Scientist: The starting design is a 73-residue minibinder against a GerMN domain-containing protein from Streptomycetaceae.

The target sequence is MLSLVLSPEGTIVTTAQDQTAEPSAQVAVTLDGCAKEDARAVLTALSTSFPSDRSADDLPDDDETGRPTIWTATYDVSQTLALPGPARLSEPVTVTAQGGYRAVDRLRESLAEAFAVRVVGTAAGDQEQEAQLRLDNQ

The binder starts as NSEYPELRRAERQMRRFKGEPPPPGGSKYNFTLEKVEELIKFYEEGREYYEPISYKRAMKILYFFRDLLKKQQ

Predicted structure:
């Protein structure tokens, strides 16, 4: 559902994150090859800090009938809303983050509040990077 | 195309899964209808690996750009 909000300068703003975030403040996240419970933990931590194109009701849950290995979300990292507390993973998780260099750094810093985080790969572009982050328990 | 970061990100994901280098950066890369249709095929073939919500969101973006590019023909 899209909501339109008129800002003071007359700009139309929507509440759907996939249509309103600036490219420099948007980070696309992919989790591949982890358990659903671990995906939920990582996505919950990110949703604590940043508005997402997933609603709170869309976090991975127990009602899934399949066994997916890939989860995606997009976050607006222009402002950090809160810092997540430490969370637990059953196994290490690799997060692929795509976005502006400062945006990816902000996302990594937030994850570092909940997990031990190290960068295990990067692919650079002119205005965006792709970073592979390995997440472990602190 | 540098004007469509969502397409660039989808292209990077496809190339990463294929073990290919990422697309050129900046304004040097131009998305065609053929490329978007290639991305759609990639995601459809991998549908079973995606969480349903994640798949639905990716396909919404790809179908939007496919339709947009068809109108620019």
């Amino acid at each position: 559902m899209l909501s339109l909000v008129l800002s003071p300068e007359g700009t139309i703003v929507t509440t759907a994150q996939d249509q309103t975030a600036e490219p420099s403040a948007q980070v696309a996240v992919t989790l591949d090859g982890c358990a659903k419970e671990d995906a939920r933990a990582v996505l919950t931590a990110l949703s604590t800090s940043f508005p997402s194109d997933r609603s709170a009701d869309d976090l991975p849950d127990d009602d899934e009938t399949g066994r997916p290995t890939i989860w995606t979300a997009t976050y607006d990292v222009s402002q950090t809303l809160a810092l997540p507390g430490p969370a637990r993973l059953s196994e290490p998780v690799t997060v692929t983050a795509q976005g502006g260099y400062r945006a990816v750094d902000r996302l990594r810093e937030s994850l570092a509040e909940a997990f031990a985080v190290r960068v295990v790969g990067t692919a650079a572009g002119d205005q965006e990077q792709e970073a592979q982050l390995r997440l472990d328990n602190q | 195309n540098s004007e469509y970061p969502e397409l660039r990100r989808a292209e990077r994901q496809m190339r990463r899964f294929k073990g290919e280098p990422p697309p050129p950066g900046g304004s040097k890369y131009n998305f065609t209808l053929e490329k978007v249709e290639e991305l759609i095929k990639f995601y459809e073939e991998g549908r079973e690996y995606y969480e349903p919500i994640s798949y639905k969101r990716a396909m919404k973006i790809l179908y939007f750009f496919r339709d947009l590019l068809k109108k620019q023909q």

How does it sit?

Colleague: The structures and outcomes here all come from computational predictions of the interface, not from measurement. On the binder's first helix, Arg9 and Arg16 form salt bridges with the target's Glu128 and Glu130. Binder residues 49 to 51, leading out of the second helix, lie against the target strand around Ile70, and the third helix begins beside the target's Asp53, Arg54 and Thr72.

Scientist: The first step combines R9F and Q13L. Arg9 rests on target Gln98 besides pairing with Glu128, while Gln13 grazes target Thr30 and Ile70. Is the variant affinity-enhancing, affinity-reducing or neutral?

Colleague: Affinity-reducing, by prediction, with no reliable pose. Phenylalanine cannot form arginine's salt bridge, which may matter, but the two mutations can't be separated.

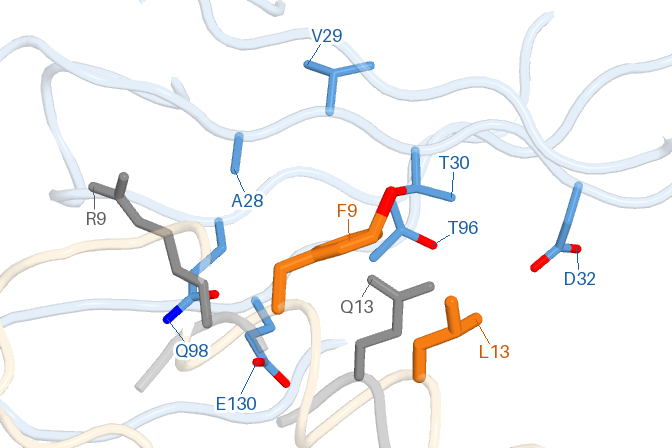
R9F and Q13L near target Ala28, Thr30 and Gln98, with old side chains gray, new ones orange and target residues blue. These views use one predicted model apiece and draw its polar contacts as dashes; the description keeps to bonds found in a majority of the models.

Scientist: Next, R9K changes the same arginine, and F17I replaces a ring packed against target Ile70. Is this a gain of affinity?

Colleague: No, predicted affinity falls sharply, and the placement is uncertain. Lysine keeps the charge, so either arginine's shape and hydrogen bonding matter, or the ring at 17 does, or both.

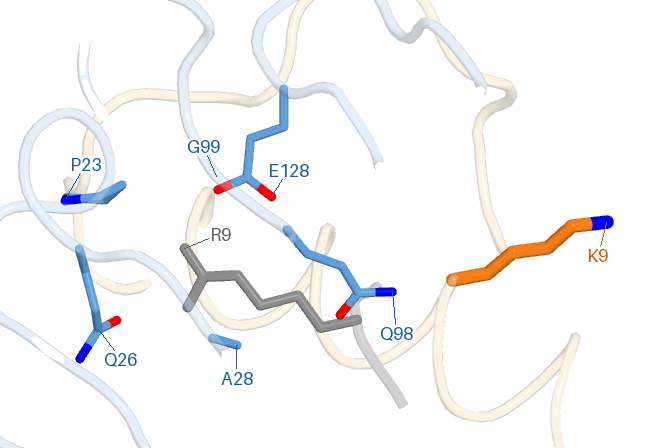
R9K overlaid on the baseline pose, near target Gln98 and Glu128.

Scientist: Now E6L and Y49E. Glu6 has no steady partner. Tyr49 makes backbone hydrogen bonds with target Thr69 and Ile70 and packs against the latter. Do these strengthen binding?

Colleague: No, modelled binding gets weaker. Leu6 finds no partner either, and Glu49 keeps the backbone bonds but loses the packing. A carboxylate is probably a poor cover for isoleucine, though E6L may contribute.

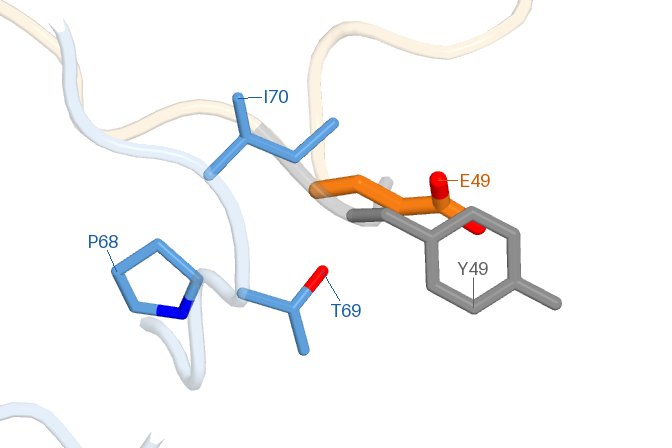
Y49E beside target Pro68, Thr69 and Ile70.

Scientist: Take E51A, I53L and R57V. Glu51 forms a salt bridge with target Arg54, packs on Pro68 and Trp71, and bonds to Ile70 backbone to backbone. The binder's Ile53 touches target Asp58, and its Arg57 bonds to target Asp53 and Thr72. What's the likely effect?

Colleague: Likely a large loss in binding, and no dependable pose emerges. Removing two salt-bridging side chains at once is a plausible cause.

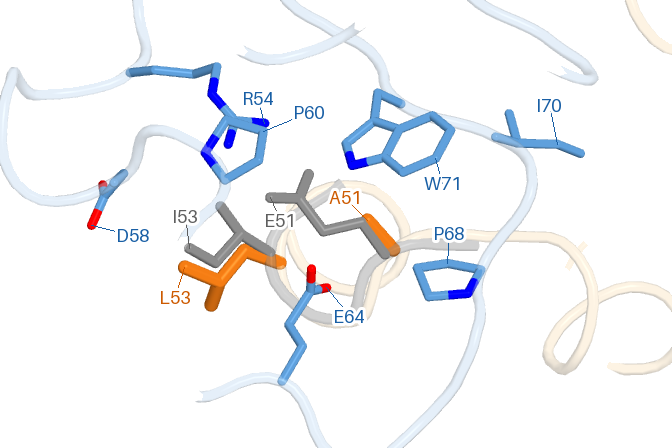
E51A and I53L overlaid on the baseline pose, near target Arg54, Asp58 and Trp71.

Scientist: How would you classify Y50H, E51L and S54Y together? Besides changing Glu51 again, they replace Tyr50, which lies on target Ile70, and Ser54, which hydrogen-bonds to target Arg54 and Thr72.

Colleague: Strongly affinity-reducing in the prediction, with the complex unresolved. Leucine can't pair with an arginine, and tyrosine may be too bulky for the serine's place, but no single culprit is established.

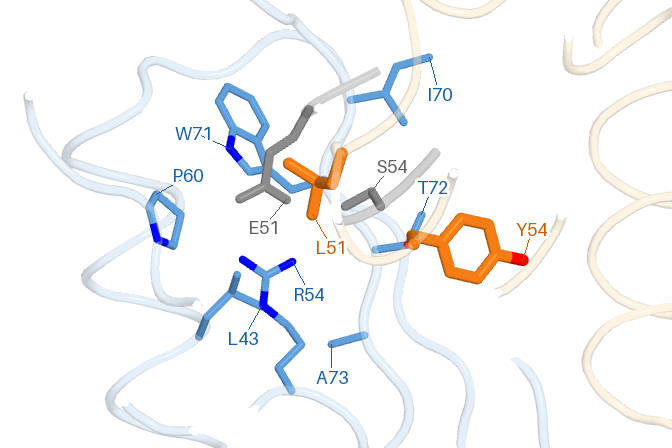
E51L and S54Y overlaid on the baseline pose, near target Arg54, Trp71 and Thr72.

Scientist: E51W alone puts a large ring in place of the acid facing target Arg54. Does affinity improve?

Colleague: No, computed affinity drops steeply, and the binder has no clear placement. This isolates position 51, where lost charge, added bulk or both could be responsible.

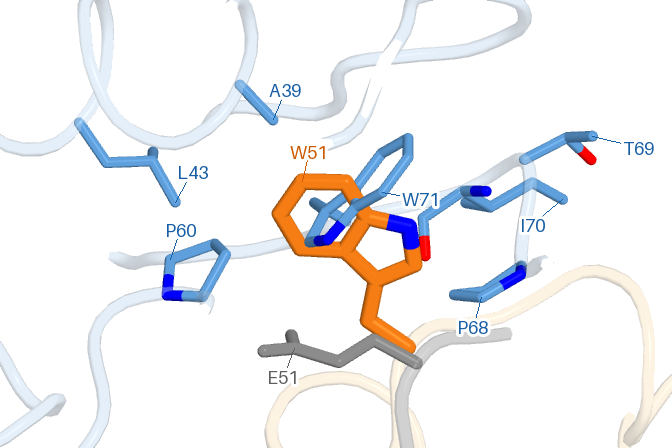
E51W overlaid on the baseline pose, near target Pro68, Ile70 and Trp71.

Scientist: E51D shortens that same side chain by one carbon. Does it strengthen binding?

Colleague: Yes, predicted binding strengthens, and this becomes the baseline. Asp51 keeps the glutamate's contacts, although it sits near the like charge of target Glu64. The pose shifts, bringing binder Arg8 to target Thr14 and binder Arg9 to target Thr72. The shorter acid may allow a better seating while preserving the salt bridge.

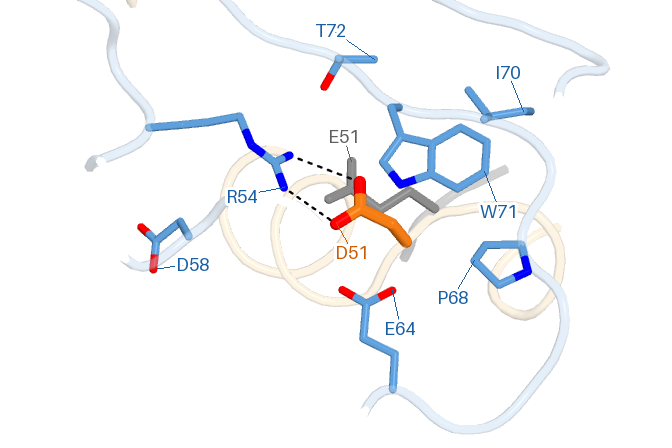
E51D among target Arg54, Glu64, Pro68 and Trp71.

Scientist: Then come P5L and G25R. Pro5 has no steady contact, and Gly25 only brushes the target around Ala123 to Asp126. What should we expect?

Colleague: Likely a gain in binding, so both carry forward. Leu5 packs on target Gln26, Val27, Ala28 and Gln98, and Arg25 on target Ala124. The pose shifts again, trading the new Arg8 and Arg9 contacts for others, including binder Arg12 with target Glu128. Covering more strand surface probably helps, but the credit belongs to the pair.

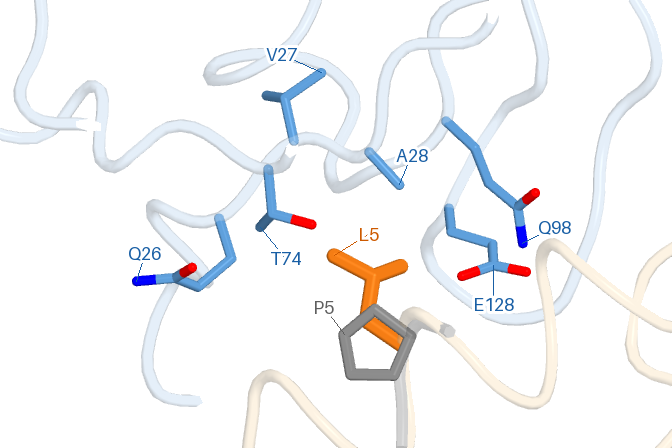
P5L beside target Gln26, Val27, Ala28 and Gln98.

Scientist: L69E puts a charge where leucine packs against target Leu6, Thr11 and Ile12. Enhancing, reducing or neutral?

Colleague: Neutral, as modelled, so Leu69 stays. Glu69 makes no steady contact, and binder Tyr4 and Arg12 lose some too. The contacts don't explain why this costs so little.

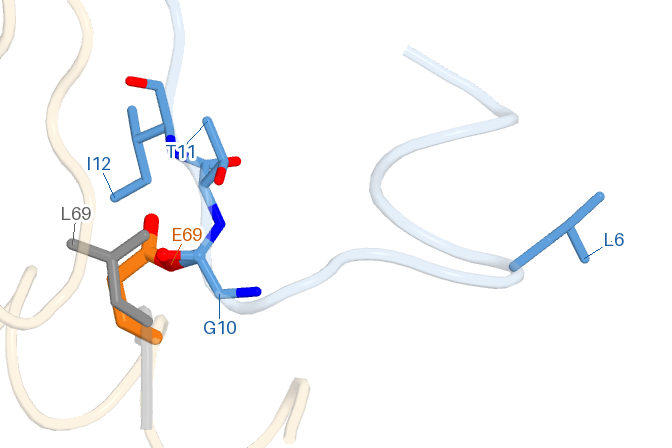
L69E near target Leu6, Thr11 and Ile12.

Scientist: Consider R8T, R25I and F31Y. Arg8 now forms a salt bridge with target Glu128, Arg25 lies on target Ala124, and Phe31 packs and backbone-bonds with target Ile12. Is that a gain of affinity?

Colleague: No, predicted affinity is essentially unchanged, and none is kept. Thr8 hydrogen-bonds to target Gln98, Ile25 packs on Gln98, Ala123 and Glu128 to Glu130, and Tyr31 keeps the phenylalanine's contacts. New packing may offset the salt bridges that binder positions 8 and 12 lose.

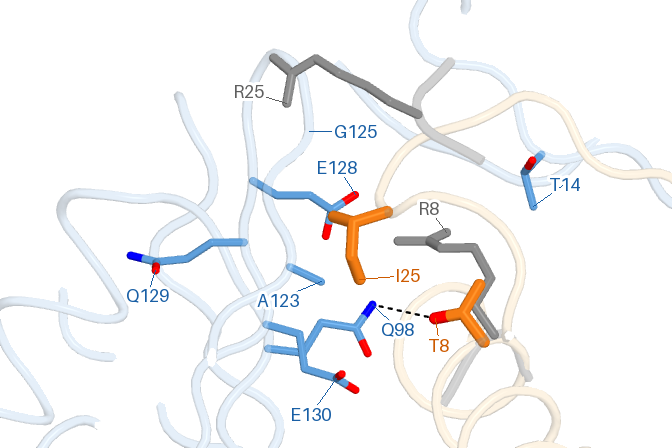
R25I and R8T near target Gln98, Ala123 and Glu128, with the old binder overlaid on the new pose.

Scientist: D51V swaps the aspartate paired with target Arg54 for a similarly sized nonpolar residue. Does binding get stronger?

Colleague: No, it is predicted to get much weaker, without a trustworthy pose. Since small valine fares as poorly as large tryptophan, while both acids hold a pose, the negative charge is probably what counts.

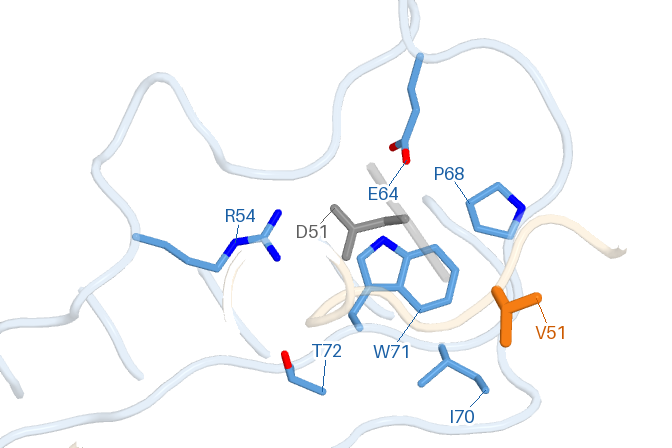
D51V overlaid on the baseline pose, near target Arg54, Pro68 and Trp71.

Scientist: Next are Y4L, K28G and R57N. Tyr4 packs on target Leu4, Ile12 and Thr14. Lys28 pairs with target Asp126, and Arg57 with target Asp53 while also bonding to Thr72 and Thr74. What's the likely effect?

Colleague: A predicted gain in binding, and all three join the baseline. The binder's Leu4 keeps only target Thr14, Gly28 has no steady contact, and Asn57 just skims target Asp53. Binder Arg9 gains a hydrogen bond to target Thr74, and Arg25 reaches target Gly125. Smaller side chains may let the binder settle better, but with so much lost, the contacts don't really explain it.

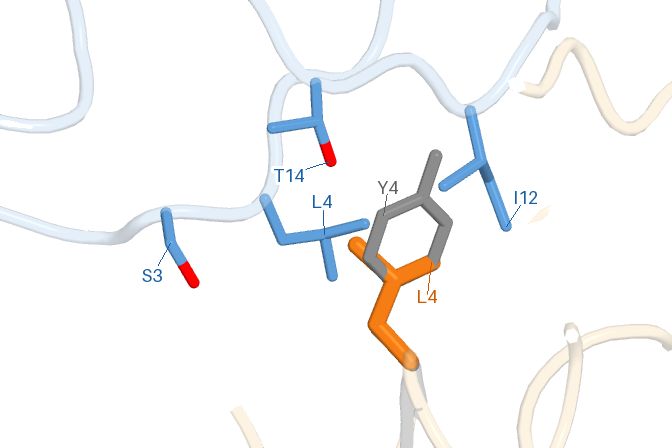
Y4L near target Leu4, Ile12 and Thr14.

Scientist: How do E6A, Y50W and I53L classify? Glu6 now hydrogen-bonds to target Thr74, near the like charge of Asp53. Tyr50 covers target Ile70, and Ile53 packs on target Arg54 and Asp58.

Colleague: Strongly affinity-reducing, by computation. Trp50 and Leu53 keep their partners, but Ala6 loses its bond, and binder Leu5 leaves target Gln26, Val27 and Ala28 for Glu128. That displacement may be the cost, though any of the mutations could cause it.

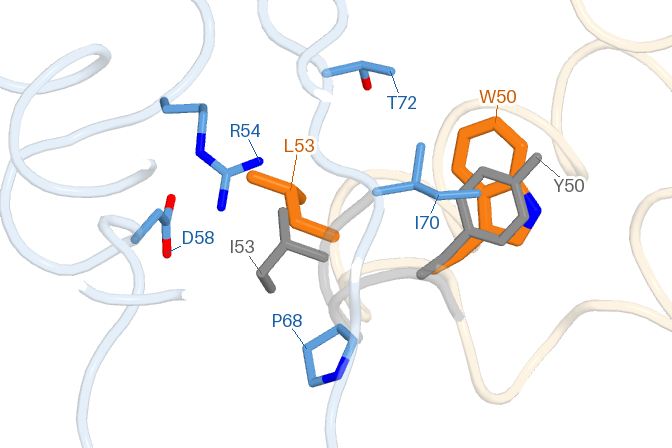
I53L and Y50W near target Arg54, Asp58 and Ile70.

Scientist: Now L5S with L68I. Leu5 sits on target Gln26 to Ala28 and Gln98, and Leu68 on target Leu6. Does affinity rise?

Colleague: No, modelled affinity falls a long way. Ile68 keeps its contact, whereas Ser5 hardly reaches target Gln26, and binder Pro22 and Arg25 lose packing on target Ala123 and Ala124. Serine seems too small and polar for leucine's patch, although L68I isn't ruled out.

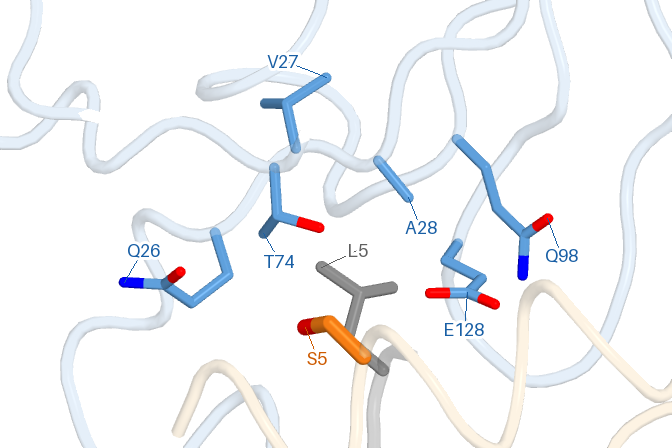
L5S near target Gln26, Val27, Ala28 and Gln98.

Scientist: What about R12H and Y29F? Arg12 packs on target Gln98 and forms a salt bridge with Glu130, while Tyr29 lightly touches target Ile12 to Thr14 and Glu128. Do they strengthen binding?

Colleague: No, expected binding weakens. Phe29 gains packing and a backbone bond with target Thr14, and His12 bonds to target Gln98 but gives up Glu130. Binder Leu5, Pro22 and Arg25 also shed contacts, and together those losses may outweigh the gains.

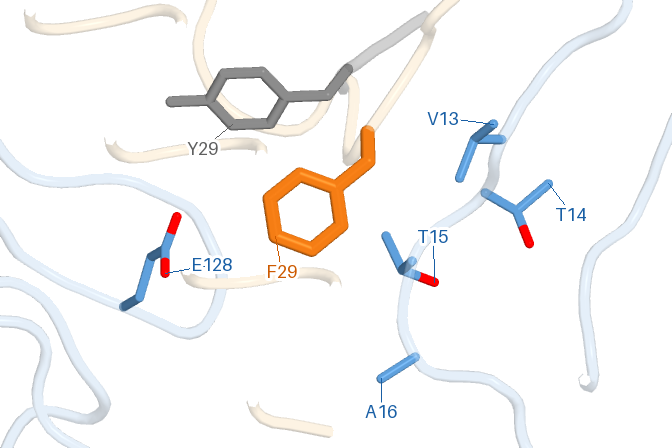
Y29F near target Val13, Thr14 and Glu128.

Scientist: Y50N alone replaces a ring lying on target Ile70 with a small amide. What's the likely effect?

Colleague: Likely a loss in binding. Asn50 still touches that isoleucine, but presumably shields its nonpolar surface less well than tyrosine.

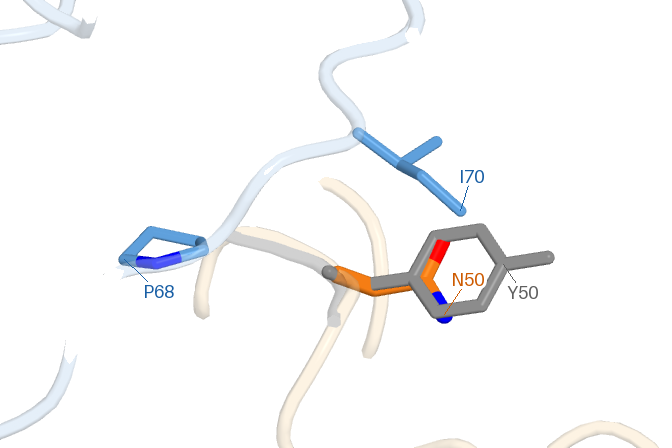
Y50N beside target Pro68 and Ile70.

Scientist: R12N changes the arginine paired with target Glu130, and Y49W enlarges the ring at 49, which packs on target Ile70. How do you classify them?

Colleague: Neutral in the prediction, so the baseline stands. Trp49 keeps both the packing and the backbone bonds. Asn12 hydrogen-bonds to target Gln98, and binder Arg15 takes up a salt bridge with target Glu130. That possible compensation is absent from the His12 variant.

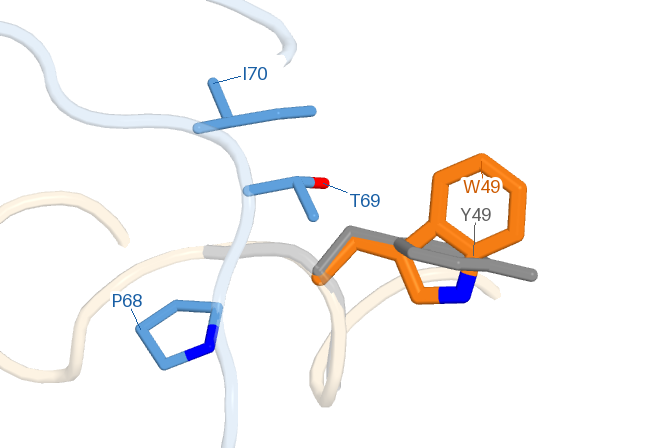
Y49W beside target Pro68, Thr69 and Ile70.

Scientist: Which design comes out best overall?

Colleague: The one carrying Y4L, P5L, G25R, K28G, E51D and R57N. It is predicted to bind far better than the start, with a confidently modelled interface.

Its sequence is NSELLELRRAERQMRRFKGEPPPPRGSGYNFTLEKVEELIKFYEEGREYYDPISYKNAMKILYFFRDLLKKQQ

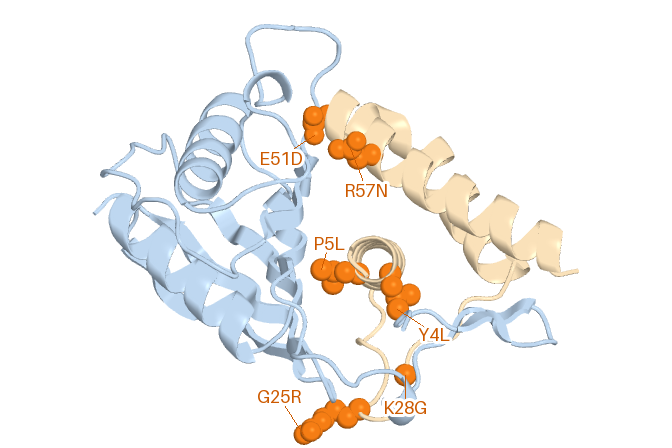
The final complex, with the target pale blue, the binder pale orange and side chains that differ from the start as orange spheres.

Scientist: So what does this target want from a binder?

Colleague: Most clearly, the predictions favor an acid at binder position 51 facing target Arg54, with aspartate ahead of glutamate. Beside it, they favor aromatic rings at 49 and 50 over target Ile70, backbone pairing along that strand, and probably a small hydrogen-bonding residue at 54.

On the first helix, they favor leucine at 5 against target Gln26 to Ala28 and Gln98, and arginines at 8, 12 and 16 facing target Glu128 and Glu130. Binder Arg9 ends up hydrogen-bonded to target Thr74 and the backbone of Val29 and Ala73, and binder Arg25 pairs with target Asp126. These preferences are less certain, because none of those positions is changed alone.

The predictions argue against nonpolar residues at 51, asparagine at 50 and, more tentatively, serine at 5, glutamate at 49 or replacing Arg9. Not every contact needs preserving: the packing at 69 can go with little predicted cost, and the best design does without the salt bridges at 28 and 57.